# Fitting a minibinder to a Streptomyces NO VEIN domain protein

The surface covered by this binder was a largely hydrophobic patch, formed by leucines, isoleucines and valines from several helices and bordered by a short strand. It belonged to a Protein NO VEIN C-terminal domain-containing protein from Streptomyces, and the sequence used may represent a single domain. All structures and shifts in binding were computed, and none was checked by experiment.

Target sequence: MLTTIRRYPPPGIDTQTARRDLWRQCGGPIDDVPILLDILIHMGLVEAQDTRLKVTKAGVKIATQDHQSGGKLLGLALIRSGLFAGQARSLLEVSNINPSRSLSCPKELALSVAPQLTGILRRFTGAVALTDQLTVAADLVAEISDVWSLLPPTAGPEIDFRKDMGNRGELYSYRYCRSIASDAAKVRWVARDDETLGYDIEDLNLTPKRLIEVKASGETAVRFFLSRNEWRMAHRFESAYEIHFWGGVSLKTPAKDEFDKLTKLGYPLIFRGLEGLLASKHLTAMPTQYLVTQADGD

Starting binder, 72 residues: MKNKIKFLDLYYFKKKDKKTGKYFYLIIIKFEFNGEKKVYIIRYYSDDEDDAKALAKLLKYLLEFIQEDFLN

Computed backbone of the complex, before any changes:
Amino acid sequence: MLTTIRRYPPPGIDTQTARRDLWRQCGGPIDDVPILLDILIHMGLVEAQDTRLKVTKAGVKIATQDHQSGGKLLGLALIRSGLFAGQARSLLEVSNINPSRSLSCPKELALSVAPQLTGILRRFTGAVALTDQLTVAADLVAEISDVWSLLPPTAGPEIDFRKDMGNRGELYSYRYCRSIASDAAKVRWVARDDETLGYDIEDLNLTPKRLIEVKASGETAVRFFLSRNEWRMAHRFESAYEIHFWGGVSLKTPAKDEFDKLTKLGYPLIFRGLEGLLASKHLTAMPTQYLVTQADGD
Amino acid sequence: MKNKIKFLDLYYFKKKDKKTGKYFYLIIIKFEFNGEKKVYIIRYYSDDEDDAKALAKLLKYLLEFIQEDFLN
């Protein structure tokens, strides 16, 4: 989860006036701004204490390199940050590890299961190629594999964290949607992102197209979180936005067998028109966080 | 539309806070978000230009890795 960090006015300055001036320069509400500082903080390159920012020792080390080396080190830190751990697990699941220790994956499949991670990887020119195949050189695979192997030692061989709960749910909804579609090729497993898209699957067999967000749980009780972007998308697209819920998902059961079992139990549970379901009390929702700001006199 | 970011420009300059007399840096980031031009401004309170330069470099490198042209 990324947290938006706004600008920090200096102490003793009227924050309403400072915010109004920057508000005009930003061209609108600041809450649409990318969370670049939150990403750097999550990577451990910048530190936020109270209202102050400080570049960490690790951040200075990267920033003092020449441009090519600094960019590469930041790219590695971004891959190692865990922000794309779900995409990394999905990519490893569908990729081939060649005898040379390089990784290869068909381009279309890599972009389907790991679109953001694939985009980041292609920036490592000379070590990564994206043609009809995503190919990652053995040296780079070695550089990042220890991050991907930092799964808890108690996980053991029979627990595969590369097949996490959310990834299974997406696979199941993808298979389900294709199985009922008039044209399975029109069901697209789009970029899985840290809530930036607000949905996981689109079904072009319908007009308007169906936008599908997938939620999975080890429990059978219907309970899930919606990000701010997912909440906005659900209200914007109304009945064209579906939420698929998969309950009772076990990471220890082979995905094929589990899909068959859960579909026989009536999954996915499909929720359309979130606003209407909340109004009729079929679902309830509560906020789980607060953004606290100083009033600017709107 | 997909939540796409396109990097346009990044620069910084030193300013003096007229009320406190302390120096700070304005780091200016210009980008497109889903086709709309945006400006993100960071006030970095340091009298050390090397610190501000480091933050600006980290932001630029990060933008270069996450912008649309490199995520597709």
């Amino acid at each position: 989860m990324l947290t938006t960090i706004r600008r920090y006015p200096p102490p003793g300055i009227d924050t309403q006036t400072a915010r109004r001036d920057l508000w005009r320069q930003c061209g609108g509400p600041i809450d649409d701004v990318p969370i670049l500082l939150d990403i750097l903080i999550h990577m451990g390159l910048v530190e936020a204490q109270d209202t102050r920012l400080k570049v960490t020792k690790a951040g200075v080390k990267i920033a003092t390199q020449d441009h090519q080396s600094g960019g590469k080190l930041l790219g590695l830190a971004l891959i190692r940050s865990g922000l794309f751990a779900g995409q990394a697990r999905s990519l490893l699941e569908v990729s081939n590890i060649n005898p040379s220790r390089s990784l290869s994956c068909p381009k279309e499949l890599a972009l389907s299961v790991a679109p953001q991670l694939t985009g980041i990887l292609r920036r490592f020119t000379g070590a990564v190629a994206l043609t009809d195949q995503l190919t990652v050189a053995a040296d780079l695979v070695a550089e990042i594999s220890d991050v991907w192997s930092l799964l808890p030692p108690t996980a053991g061989p029979e627990i595969d964290f590369r097949k996490d709960m959310g990834n299974r749910g997406e696979l199941y909804s993808y298979r389900y949607c294709r199985s009922i579609a008039s044209d399975a090729a029109k069901v697209r497993w789009v970029a899985r992102d840290d809530e930036t898209l607000g949905y996981d699957i689109e079904d072009l067999n319908l007009t308007p197209k169906r936008l599908i967000e997938v939620k999975a749980s080890g429990e059978t009780a219907v309970r899930f979180f919606l990000s701010r972007n997912e909440w906005r998308m659900a209200h914007r697209f109304e009945s064209a936005y579906e939420i698929h819920f998969w309950g009772g998902v076990s990471l220890k059961t082979p995905a094929k067998d589990e899909f068959d079992k859960l579909t026989k139990l009536g999954y996915p549970l499909i929720f359309r028109g979130l606003e209407g379901l909340l109004a009729s009390k079929h679902l309830t929702a509560m906020p789980t966080q607060y953004l606290v700001t100083q009033a600017d006199g709107d | 539309m997909k939540n796409k970011i396109k990097f346009l420009d990044l620069y910084y300059f030193k300013k003096k806070d007229k009320k406190t007399g302390k120096y700070f840096y304005l780091i200016i980031i210009k980008f497109e978000f889903n086709g709309e031009k945006k400006v993100y401004i960071i006030r970095y309170y340091s009298d050390d230009e090397d610190d501000a330069k480091a933050l600006a470099k980290l932001l630029k490198y990060l933008l270069e890795f996450i912008q649309e042209d490199f995520l597709n």

The binder's helix laid L58, L59, Y61, L62 and F65 across target residues including L36, L40, I62 and L74. Beside it, the binder's third strand set Y40, I42 and Y44 against target V33, L37 and L53, respectively. Each variant was made from the incumbent, meaning the best design up to that point.

## The helix and the neighboring strand

Per the predictions, L to Y at position 58 with I to L at position 66 appeared to compromise binding severely, so the starting design stayed. Binder L58 had nestled among target L40, L45, G59, I62 and A63, while binder I66 only grazed target L36. The variant could not be placed reliably, leaving its contacts unknown. Tyrosine may have been too bulky and polar for the leucine's pocket, although neither change was tested alone.

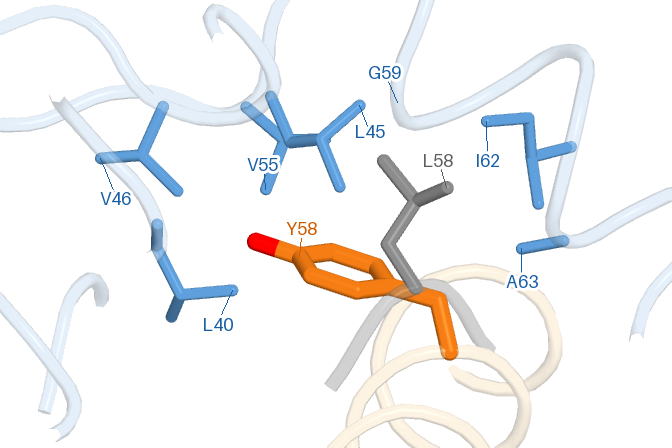
L to Y at position 58, with the old side chain in gray, the new one in orange, and target residues including L40, L45, I62 and A63 in blue. Only one of the repeated predictions is pictured each time, with dashes for its possible hydrogen bonds; the description keeps to bonds found in a majority of the models.

The variant with F to I at position 70 showed essentially unchanged predicted binding and was set aside. Binder F70 had rested on target R123, whereas the isoleucine found no lasting partner in the shifted pose. That contact seemed dispensable in this design.

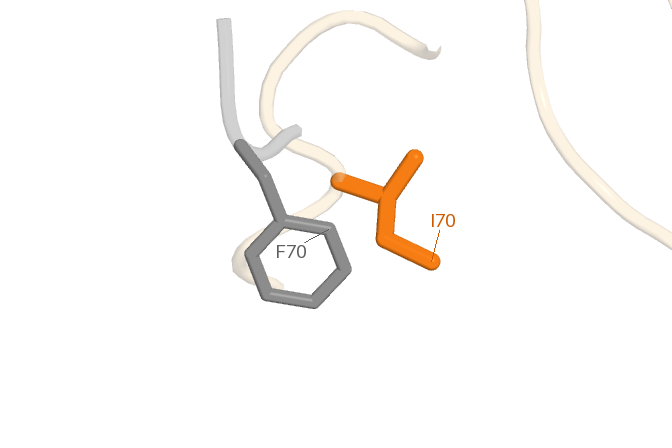
F to I at position 70, with the old binder laid onto the new pose.

Owing to V to T at position 39, the modelled complex strengthened, and this variant became the incumbent. Neither side chain at this third-strand position held a steady contact with the target. Threonine keeps valine's branched shape while adding a hydroxyl, and the pose moved, but the contacts did not explain the gain.

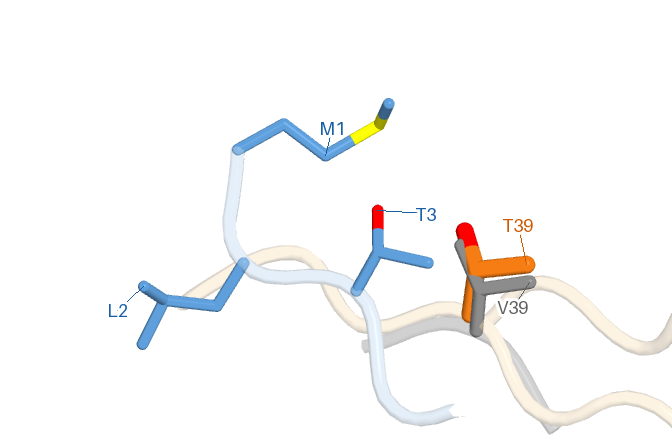
V to T at position 39 near target M1, L2 and T3, with the old binder laid onto the new pose.

Next came K to L at position 38 with F to I at position 70; relative to the incumbent, predicted binding deteriorated, and both were dropped. Binder position 38 had no stable target contact before or after. Binder F70 had none in this incumbent either, and its replacement just brushed target Q116 as the pose shifted. The earlier neutral result at position 70 cast suspicion on losing the lysine, but that result came from a different incumbent.

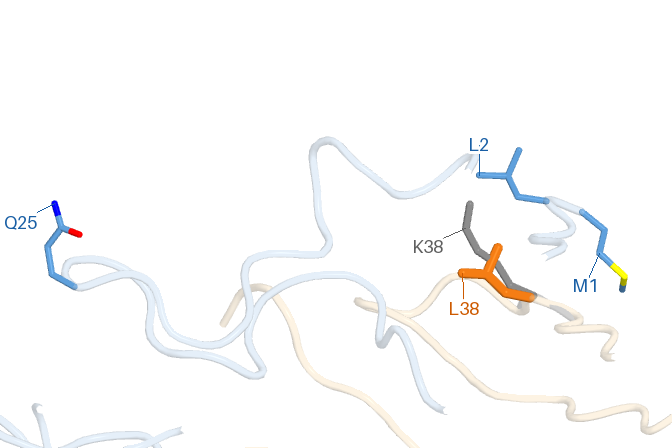
K to L at position 38, with target M1, L2 and Q25.

## The end and middle of the helix

Here Q to Y at position 67 and D to I at position 69 were examined. Computed binding was enhanced, and the pair was carried forward. Binder Q67 had skimmed target R123, and the tyrosine kept no steady contact. Binder D69 had only grazed target R122 and R123, whereas the isoleucine settled against target G119. Glycine leaves room on a helix surface, which a nonpolar side chain plausibly filled.

The pose also shifted, bringing binder Y40 onto target L36 and binder D51 onto target K54, while binder E64 lost its backbone hydrogen bond to target R123. Neither change could be credited alone.

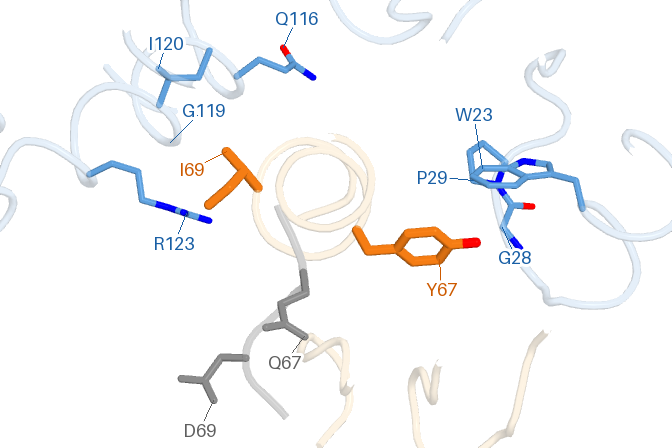
D to I at position 69 and Q to Y at position 67, with target residues including Q116, G119, I120 and R123, and the old binder laid onto the new pose.

In the calculations, L to Y at position 58 with F to T at position 70 appeared to impair binding greatly, and the incumbent stood. In the altered pose, the tyrosine lay against target V55, V60, A63 and T64, away from the pocket lined by L40 and L45. Binder F70 had by now been seated on target F84, Q116 and I120, where threonine made only glancing contacts. Either loss could have mattered, but both variants with tyrosine at position 58 fared very poorly, suggesting that the pocket could not accommodate it.

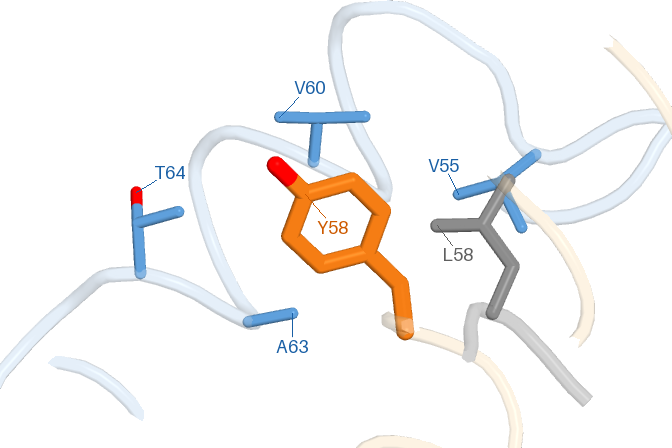
L to Y at position 58 beside target V55, V60, A63 and T64, with the old binder laid onto the new pose.

The variant with Y to T at position 44 and Y to P at position 61 showed about the same predicted binding and was not kept. Binder Y44 had leaned on target L53 and hydrogen-bonded to its backbone; threonine scarcely reached target T51 and L53. Binder Y61 had covered target I62, H67, G70 and L74, whereas proline met only target A63. Since proline also tends to disrupt helices, the result was surprising. New contacts in the shifted pose, such as binder F31 on target V33, may have compensated.

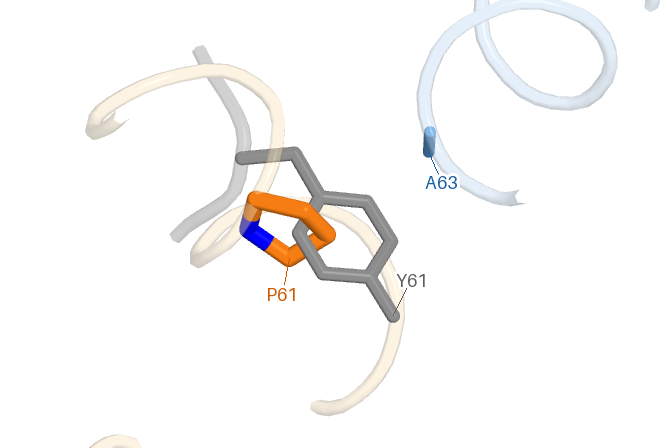
Y to P at position 61 beside target A63, with the old binder laid onto the new pose.

## The target's strand and the rim of the patch

With M to S at position 1 and A to L at position 54, the complex was predicted to strengthen, giving a new incumbent. Binder position 1 made no steady target contact in either form. Binder A54 had touched target V55, and the longer leucine spanned both V55 and A63. As the pose adjusted, binder K22 reached target T51, and binder Y45 formed a backbone-to-backbone hydrogen bond with target L53, while binder Y44 lost its bond there. Fuller hydrophobic packing at position 54 was a likely contributor, though it was not isolated.

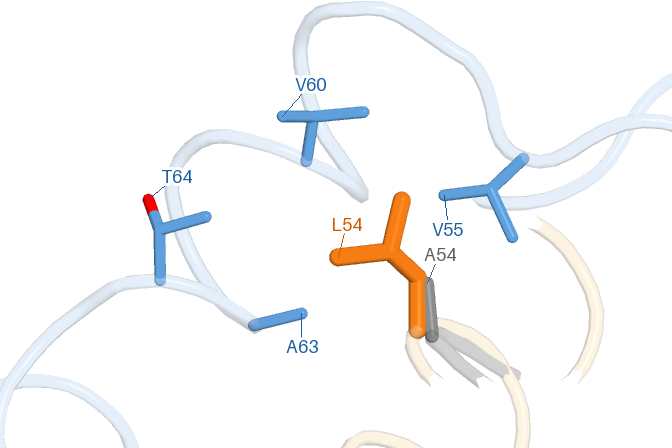
A to L at position 54 beside target V55, V60, A63 and T64, with the old binder laid onto the new pose.

For Y to F at position 45 with E to Q at position 64, predicted binding persisted about unchanged, and the incumbent remained. The phenylalanine kept the backbone bond to target L53, which needed no side-chain hydroxyl. Binder E64 had hydrogen-bonded to target H67, while the glutamine merely brushed target R123 in a shifted pose, so that bond seemed inessential.

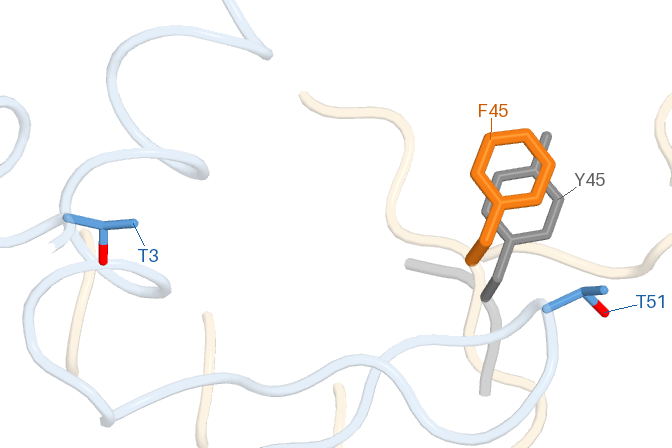
Y to F at position 45, with target T3 and T51.

Here I to E at position 42 and I to V at position 69 were tested together. Modelled binding was enhanced, and both entered the incumbent. The glutamate still lay against target L37, presumably through its methylene groups. The valine kept the contact with target G119 but gave up one that isoleucine had by then made with target R123. The pose moved, and binder L55 gained contact with target L37. Better seating was a possible explanation, but the contacts did not show which change helped.

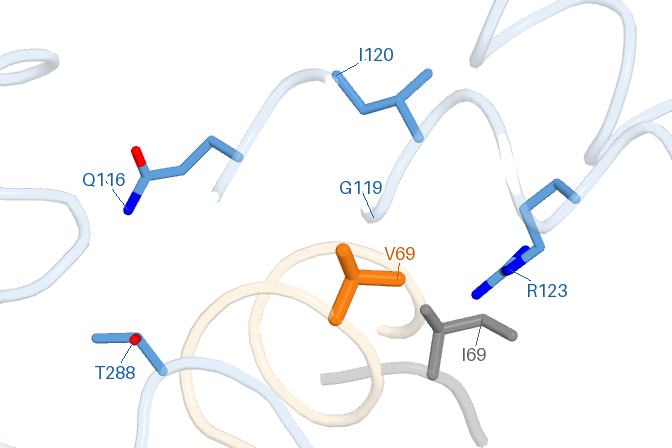
I to V at position 69, with target residues including Q116, G119, I120 and R123.

## The hydrophobic center and its surroundings

According to the model, L to M at position 62 appeared neutral, so leucine stayed. Both side chains sat among target L36, I39, L40 and L74, and methionine also reached target L78. Its extra reach may have been offset by the cost of ordering a more flexible chain.

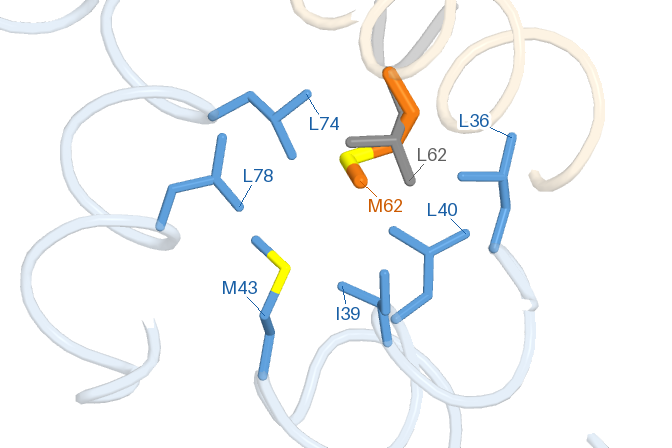
L to M at position 62, with target L36, I39, L40, M43, L74 and L78.

The variant with K to Y at position 22 and N to D at position 72 showed similar computed binding and was passed over. Tyrosine preserved the lysine's packing against target T51 but lost its hydrogen bond, which perhaps contributed little. Binder position 72 had no lasting target partner either way.

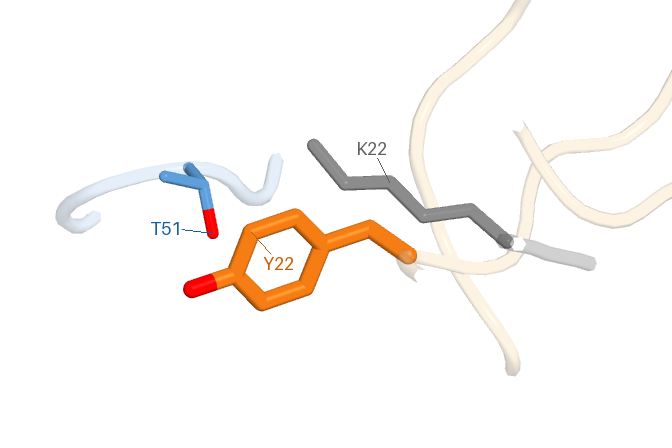
K to Y at position 22, with target T51.

After I to E at position 41 and L to F at position 55, the complex was predicted to hold much as before, and neither change was retained. Binder position 41 did not engage the target in either form. Binder L55 had met target L37, and phenylalanine extended this to target L40 and V46. However, binder E42 and Y44 lost their hold on target L37, so the ring may have traded one set of contacts for another.

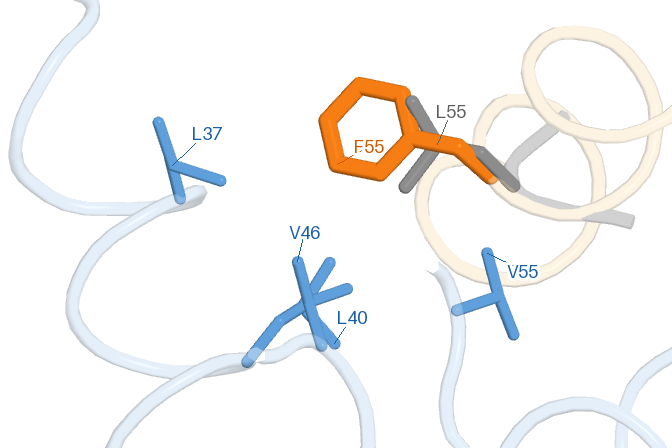
L to F at position 55, with target L37, L40, V46 and V55.

For L to Q at position 71, expected binding stayed about level with the incumbent, which was kept. Neither side chain made a steady target contact, consistent with a position outside the interface.

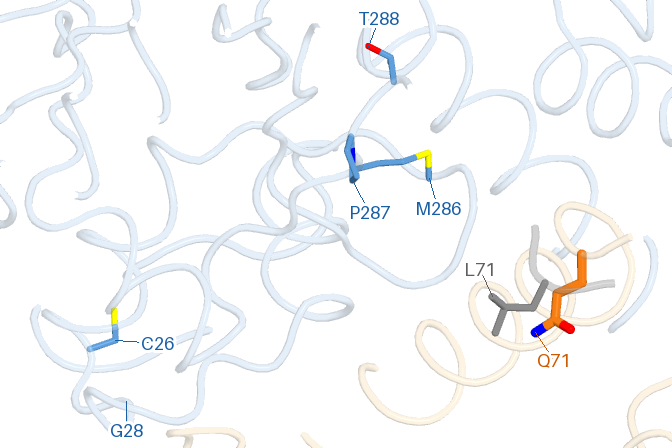
L to Q at position 71, with target C26, G28, M286, P287 and T288.

## The whole interface

The best design overall carried M to S at position 1, V to T at 39, I to E at 42, A to L at 54, Q to Y at 67, and D to V at 69 by way of isoleucine. Its predicted binding was far better than that of the start, and its interface was modelled with confidence.

Final binder: SKNKIKFLDLYYFKKKDKKTGKYFYLIIIKFEFNGEKKTYIERYYSDDEDDAKLLAKLLKYLLEFIYEVFLN

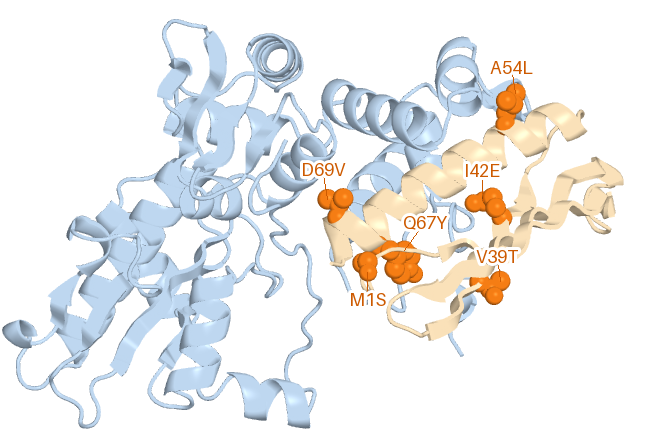
The final complex, with the target in pale blue, the binder in pale orange, and side chains that differ from the start as orange spheres.

Against this target, the predictions favored a helix with a continuous hydrophobic face: binder L58 in the pocket by target L40 and L45, binder L59 and L62 over target L36 and L40, and binder F65 and F70 around target I120. Methionine served about equally at position 62. Leucine at binder position 54 and a branched nonpolar residue at 69, facing target G119, accompanied gains, though always alongside other changes. Polar contacts framed this face, with the backbone of binder Y45 bonded to target L53, and binder D47 and E68 forming salt bridges with target R52 and R123, respectively.

The predictions argued most strongly against tyrosine at binder position 58, and more tentatively against leucine at 38 or threonine in place of a well-seated F70. They favored side chains that fitted the available space, and gave no clear reward for simply reaching more target residues.